# Minibinder variants against a Phycisphaerales putative restriction endonuclease domain

The starting design was a 64-residue minibinder with this sequence: MRRKRQFVVYAYSASEPGNAVFVMDEDDVKNLLRDDPDDDYFFIDEEGREYVVEDGEMVRYRRR

Its target was a putative restriction endonuclease domain-containing protein from a Phycisphaerales bacterium: MSAAPRYPREIGCAGLRMSARDYAELGELPDRTELIDGVVVMSPSPARAHNELLAEILFQLKAFARGNAGIRVFPETDLYLKANSVYRPDLAAYRAGRLPPVIERLTLPPDLIVEVLSPATKALDLITKRDDYEAFGVAEYWAADPVNGAIRCWRRQGAALAEMPAQGGSLASDALPGFVLDLAALARIVRG

Structure prediction before any mutation:
């Protein structure tokens, strides 16, 4: 006989189905949420290593953008790429000329998306969200592992995102030509 | 072709604070359970039917 299922505790609206309009009207939520195909998706609060990795990657991207006019970098910002879905990747970046000067909403697929993984939602990031971003036309997708600081990298080849071999020391972006991420900095963060 | 069923997935991890909730289609669930067969998952389909994991597979759960 199966054990009774475990329901998540204290999630609020997580798991509920709603329109993107109703989702937008919820205001600020207590946990990290997204709306995917009308379902409120929820991730647990991130650990120290997650937040420190995200901050380091953002710092390096912003430093690059500062020297490369027109590149736009957005941390934890809603993407409206599909009806009844509101994605919020950890980082999204656009090449110069991709976005209009005045932006109300991000409705174009980013050139680069970075997600820092968490064990509980790793499958969401590596399966569901990666497949969706591929379909939307995202050019490059990075998944950072907070356990070891390594990054898995997918690059668009035709209609598909193809995973690249593991990199050591540094990771160059095809989507943002000239940007090279210092992987040793990430490795130092996860060690302590 | 037939539309794949979608599931709300409730993921519990005793090793992390908090829980996760996401959505997957049937093929994604197969991939999830292949890659992570020991996790304690609970699924609800679009019609409110409930499922649990038994022996690495999603099986219908019915309360009595």
């Amino acid at each position: 006989m199966s054990a009774a299922p475990r329901y998540p505790r204290e999630i609020g609206c997580a798991g509920l189905r709603m329109s993107a309009r109703d989702y937008a009207e919820l205001g600020e939520l207590p946990d990290r949420t997204e709306l995917i195909d009308g379902v409120v998706v929820m991730s647990p609060s991130p650990a120290r290593a997650h937040n420190e990795l995200l901050a380091e990657i953002l710092f390096q991207l912003k430093a690059f953008a500062r020297g490369n006019a027109g590149i736009r970098v957005f941390p934890e910002t809603d993407l409206y790429l599909k009806a009844n879905s509101v994605y919020r990747p950890d980082l999204a970046a656009y090449r110069a000329g991709r976005l209009p000067p005045v932006i109300e909403r991000l409705t174009l697929p980013p050139d680069l998306i970075v997600e820092v993984l968490s064990p509980a939602t790793k499958a969401l990031d590596l399966i569901t969200k990666r497949d969706d971003y591929e379909a939307f036309g995202v050019a490059e997708y990075w998944a950072a592992d907070p356990v070891n600081g390594a990054i898995r990298c997918w690059r668009r080849q035709g209609a598909a995102l193809a995973e690249m071999p593991a990199q050591g020391g540094s990771l160059a972006s095809d989507a943002l030509p000239g940007f090279v991420l210092d992987l040793a900095a990430l490795a130092r963060i996860v060690r302590g | 072709m037939r539309r794949k069923r979608q599931f709300v997935v409730y993921a519990y991890s005793a090793s992390e604070p908090g829980n996760a909730v996401f959505v997957m289609d049937e093929d994604d669930v197969k991939n999830l359970l292949r890659d992570d067969p020991d996790d304690d998952y609970f699924f609800i389909d679009e019609e409110g039917r409930e499922y649990v994991v038994e022996d690495g597979e999603m099986v219908r759960y019915r309360r009595r």

All structures and binding effects described here were computed, not measured.

The binder's second strand lay along a target strand, with a backbone hydrogen bond between binder V21 and target M42. Binder F22 rested on target V41 and L124, and binder V23 on target I36 and V39. Binder M24 and D28 met the target helix bearing A123 and I127, while binder Y10, Y12, F42 and Y61 met the target loop from P5 to P8. Each mutant was built on, and compared with, the best design so far, called the incumbent.

## 1. D36F

Predicted engagement of the target intensified greatly with D36F. The aspartate, in a binder loop, had no stable partner. Phenylalanine lay against K122, A123 and I127 of the target helix, and binder M24 also reached I127. An aromatic ring probably covers this largely nonpolar surface far better than a carboxylate, which is costly to remove from water. D36F was carried forward.

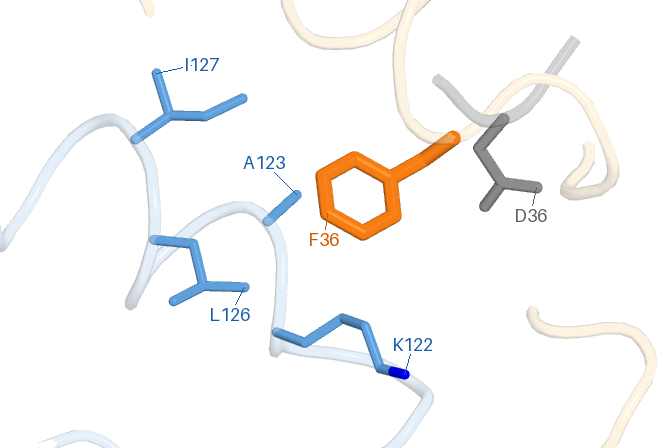
D36F beside target K122, A123, L126 and I127, with the old side chain gray, the new one orange and target residues blue. Here and below, any dashes link polar atoms that lie close in one sampled model; some don't hold up in repeat predictions, and the text doesn't count them.

## 2. F42Y

The F42Y complex was predicted to hold together about as tightly as the incumbent's. On the binder's third strand, phenylalanine touched target Y7 and P8, whereas tyrosine touched P5 and Y7. New hydrogen bonds joined binder Y12 to the backbone of target R6 and binder E54 to target S2, without evident net benefit. The incumbent stayed.

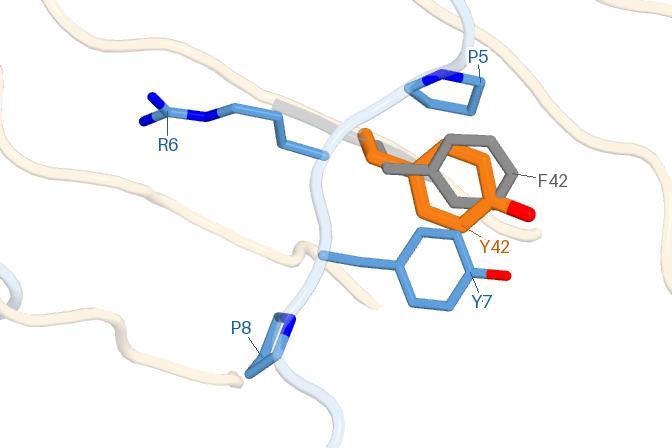
F42Y beside target P5, R6, Y7 and P8.

## 3. N31R

The N31R mutant was modelled as a stronger binder than the incumbent. In the binder's helix, arginine kept asparagine's contact with target I127 and added a salt bridge to target D131, although it also approached the positive target R130. Binder S13 gained contact with target P119, and binder F36 with target L126. A positive charge plausibly helps near D131, which had faced the binder's negative D28 in the starting design. N31R was carried forward.

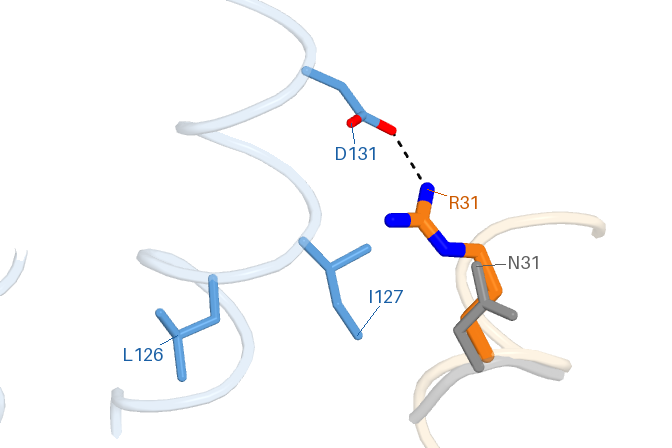
N31R beside target L126, I127 and D131.

## 4. R31M

Against the target, R31M made for a worse predicted binder. Methionine still lay against target I127, but lost both the salt bridge to D131 and the like-charge encounter with R130. This suggests that the positive charge was worth more than it cost, and that a long nonpolar chain could not replace it. R31 was retained.

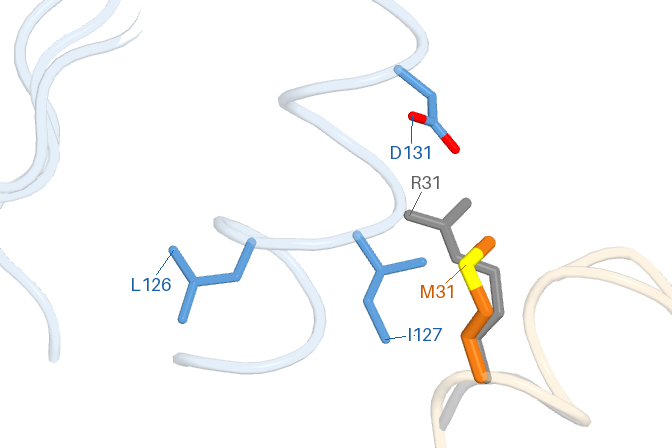
R31M with target L126, I127 and D131.

## 5. L32Q

The computed verdict on L32Q was a severely impaired binder. This leucine in the binder's helix only grazed target A123 and I127, and glutamine grazed A123 alone. Elsewhere, binder S13 lost target P119 and A120, and binder A20 lost A120, though binder F22 gained target T121. Such faint direct contacts hardly explain so large a loss; leucine may instead support the binder's own hydrophobic core. L32 stayed.

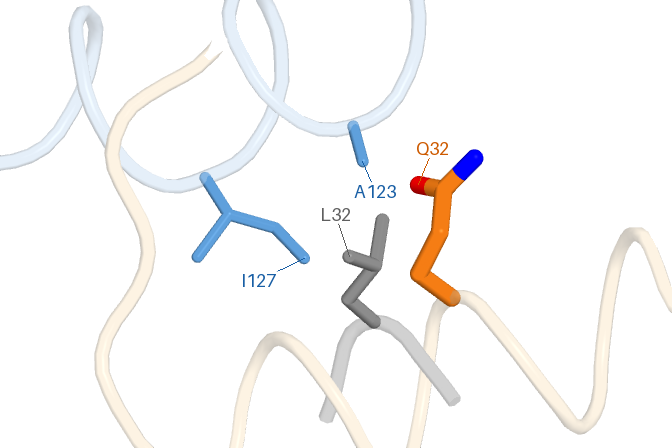
L32Q near target A123 and I127.

## 6. F42A

Modelled engagement persisted essentially unchanged with F42A. Alanine touched target P5 and Y7, where the ring had touched Y7 and P8. Binder Y10 and I44 came against target Y7 as binder Y61 and R63 ceased to pack there, and binder N19 reached target P8. Neighbours apparently compensated for the missing ring. The substitution was not kept.

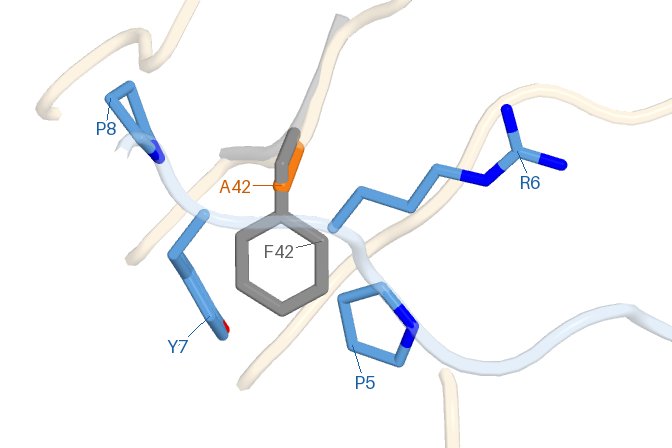
F42A with target P5, R6, Y7 and P8.

## 7. D40E

The D40E complex was computed to be about as tight as the incumbent's. Aspartate on the binder's third strand scarcely reached target R6, and the longer glutamate formed a salt bridge with it. The attraction may have been offset by lost hydration and side-chain freedom. D40 remained.

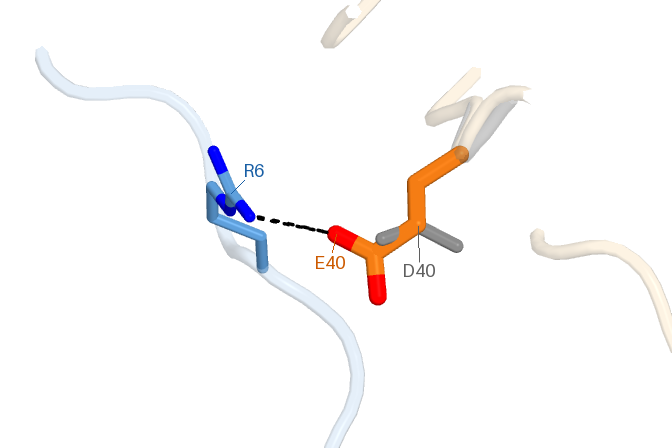
D40E beside target R6.

## 8. V23L

The V23L mutant was predicted to be a weaker binder than the incumbent. Valine on the binder's second strand contacted target I36 and V39. Leucine kept only V39, and binder V8 lost its own contact with that residue. Since both side chains are hydrophobic, shape was the likely problem, with the longer leucine fitting less well. V23L was set aside.

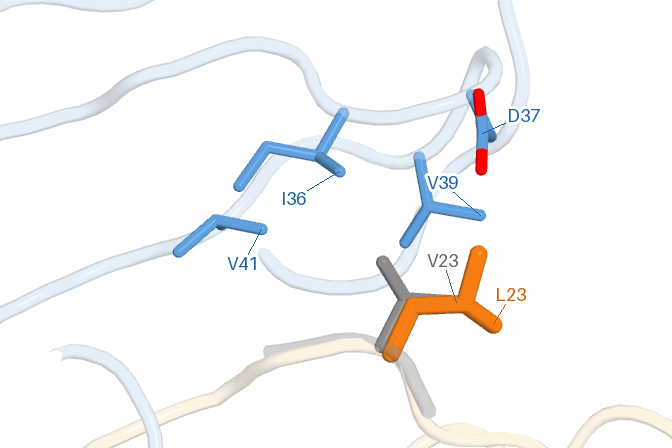
V23L beside target I36, D37, V39 and V41.

## 9. Y10Q

Y10Q made for an essentially unchanged binder in the predictions. Tyrosine on the binder's first strand rested on target P8, while glutamine merely brushed R6 through R9. Binder V8 lost target V39, and binder V52 and Y61 lost target P5, but binder Y12 gained a hydrogen bond to the target R6 backbone. The ring seemed dispensable, although the incumbent stayed as it was.

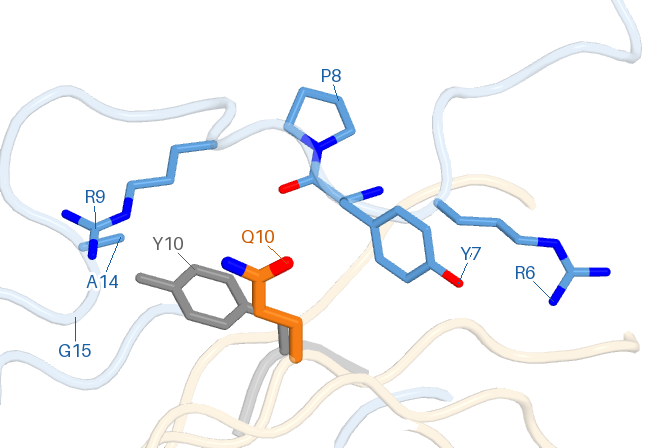
Y10Q near target R6, Y7, P8, R9, A14 and G15.

## 10. V23P and D39P

For V23P with D39P, the computed verdict was an improved binder. Binder P23 preserved valine's contacts with target I36 and V39. In a binder loop, D39 had skimmed target P119, and proline skimmed both P119 and A120. Binder S13 lost those two residues, but binder A11 reached target A120, and binder E16 gained contact with target P44 and a hydrogen bond to target S118.

Proline restricts the backbone and may have favored the bound shape. Neither substitution was tested alone, so the credit cannot be divided. Both were carried forward.

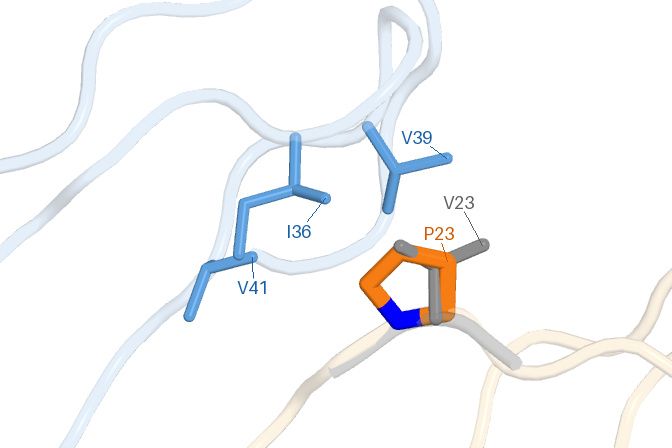
V23P beside target I36, V39 and V41.

## 11. L32G

Predicted engagement waned sharply with L32G. Leucine now sat against target A123, whereas glycine made only glancing contact with A123 and I127. Binder E16 lost its hydrogen bond to the target A120 backbone, and binder F42 and V52 lost target P8 and P5, respectively. As with L32Q, the scattered losses suggest that hydrophobic bulk here holds the binding surface in shape. Glycine also tends to destabilize helices. L32 was retained.

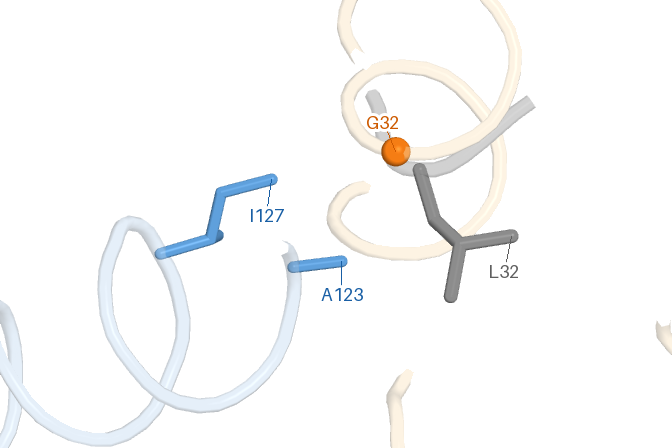
L32G near target A123 and I127.

## 12. G18K

The G18K complex was modelled as less tight than the incumbent's. Glycine in this binder loop lay just within reach of target P44. Lysine contacted target M42 and D31, forming a salt bridge with the latter, and binder D40 reached target R6. However, binder A11 lost target A120, and binder E16 lost its links to target S118 and P119. The loop may need glycine's backbone freedom more than an extra charge pair. G18 stayed.

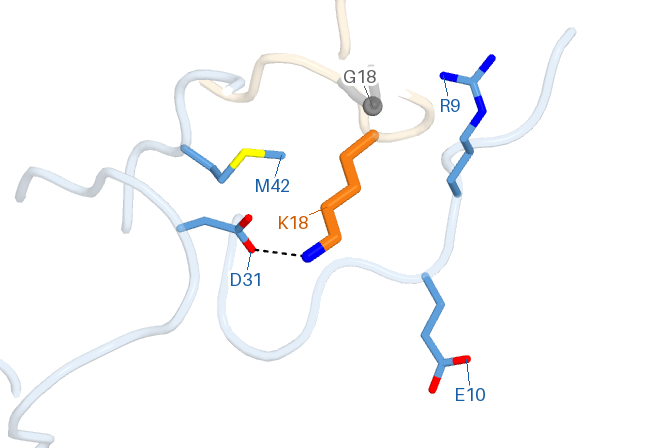
G18K near target R9, E10, D31 and M42.

## 13. F22N

The F22N mutant was predicted to be a far weaker binder than the incumbent. From the binder's second strand, phenylalanine had spanned V41 on a target strand and L124 on the target helix. With asparagine, no reliable bound arrangement emerged, so new contacts could not be described. A small polar amide presumably cannot fill this hydrophobic site. F22 was retained.

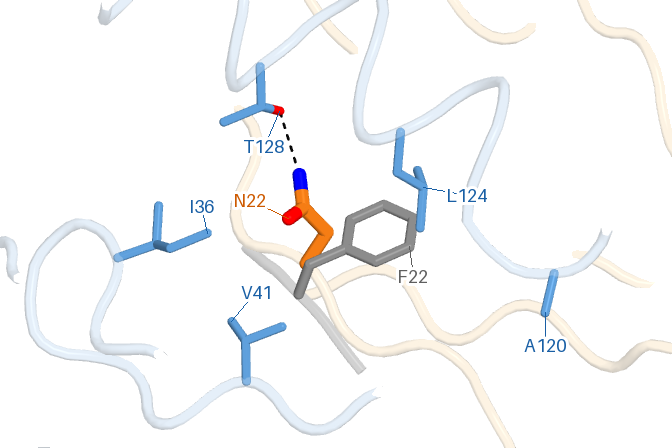
F22N with target I36, V41, A120, L124 and T128.

## 14. P17R

Against the target, P17R made for much the same predicted binder. The binder's loop proline lightly touched target P44 and S45, and arginine found no lasting partner. Binder S13 replaced A11 against target A120, while binder A20 and V21 stopped packing against target P44 and M42, respectively. These shifts apparently mattered little overall. The incumbent was unchanged.

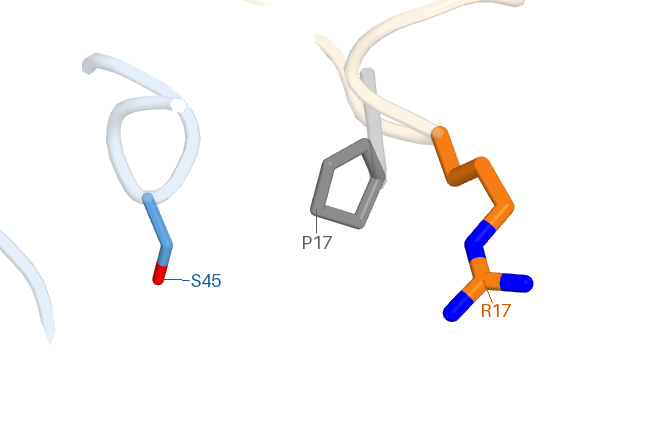
P17R near target S45.

## 15. R31K

The computed verdict on R31K was a roughly equivalent binder. Lysine kept the contact with target I127 but lacked arginine's salt bridge to target D131. Since neutral asparagine and methionine had both trailed arginine, positive charge in this region seemed to matter more than that particular bridge. R31 remained.

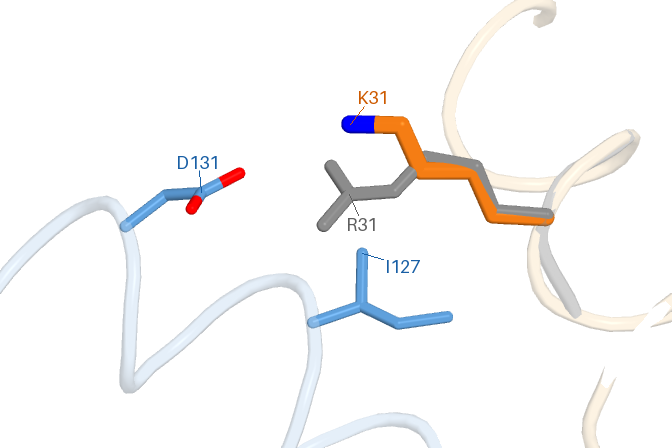
R31K beside target I127 and D131.

## 16. Y10Q

Modelled engagement stayed about level when Y10Q was tried on the newer incumbent. This time glutamine kept tyrosine's contact with target P8. Binder E16 lost its hydrogen bond to target S118, and binder F42 and E50 lost packing against target P8 and Y7, respectively. Again the ring appeared unnecessary, and again the substitution was not kept.

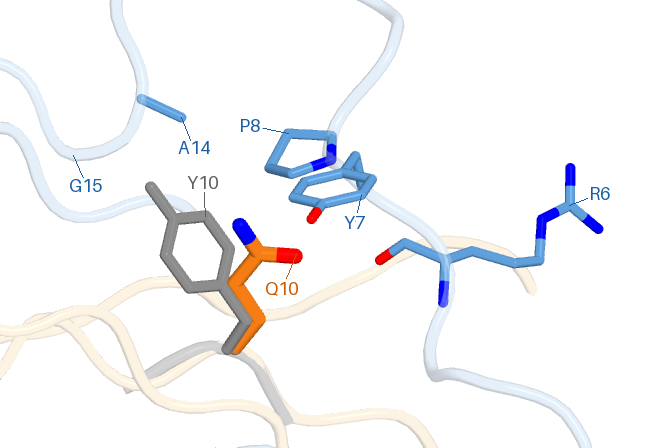
Y10Q with target R6, Y7, P8, A14 and G15.

## 17. E16W and R31K

The complex carrying E16W and R31K was predicted to be less tight than the incumbent's. In the binder loop, tryptophan kept glutamate's contacts with target P44 and P119 and lay against A120, but gave up the hydrogen bonds to S118 and the A120 backbone. Binder K31 again touched target I127 without bridging to D131. Binder A11, A20 and L32 lost target A120, P44 and A123, respectively.

Because R31K alone had been neutral on this incumbent, E16W was the likelier cause, perhaps through added bulk and lost polar contacts, though a joint effect remained possible. Neither was kept.

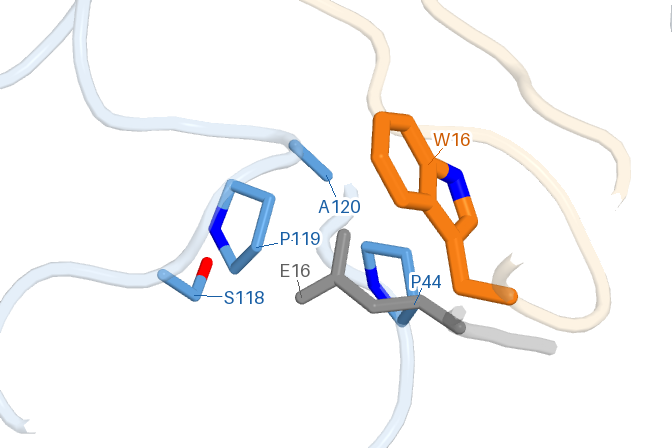
E16W beside target P44, S118, P119 and A120.

## The final design

The best design was mutant 10, which carried V23P, N31R, D36F and D39P. It had a confidently modelled interface and was predicted to bind far better than the starting design.

Final sequence: MRRKRQFVVYAYSASEPGNAVFPMDEDDVKRLLRDFPDPDYFFIDEEGREYVVEDGEMVRYRRR

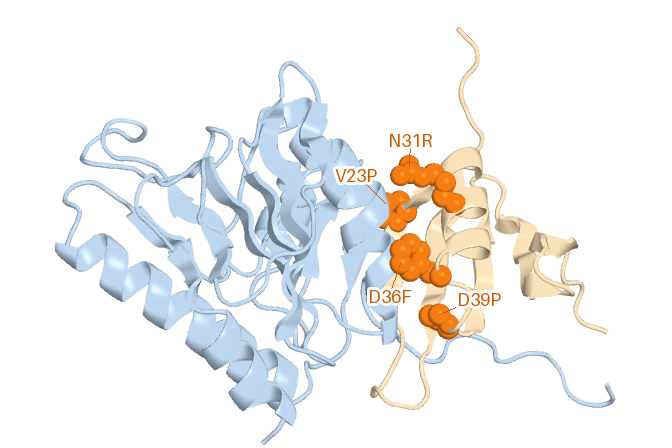
The whole final complex, with the target pale blue, the binder pale orange and side chains that differ from the start as orange spheres.

## What this target wants from a binder

The predictions favored hydrophobic cover over the target's strands and adjoining helix. Binder V21 paired with target M42, binder F22 supplied a large nonpolar ring against target V41 and L124, and binder F36 supplied another against target K122, A123, L126 and I127. Binder position 23 suited a compact side chain beside target I36 and V39, with proline favored in combination with binder P39.

Around these contacts, the predictions favored arginine or lysine at binder position 31 near target D131, leucine at 32, glycine at 18 and probably glutamate at 16. Binder positions 10, 17, 40 and 42 tolerated the substitutions tried, without gain.

The binder choices to avoid, as modelled, were a small polar residue at 22, aspartate at 36, loss of hydrophobic bulk at 32, a neutral residue at 31, and added bulk at 18, 23 or probably 16. A new salt bridge alone did not ensure better predicted binding.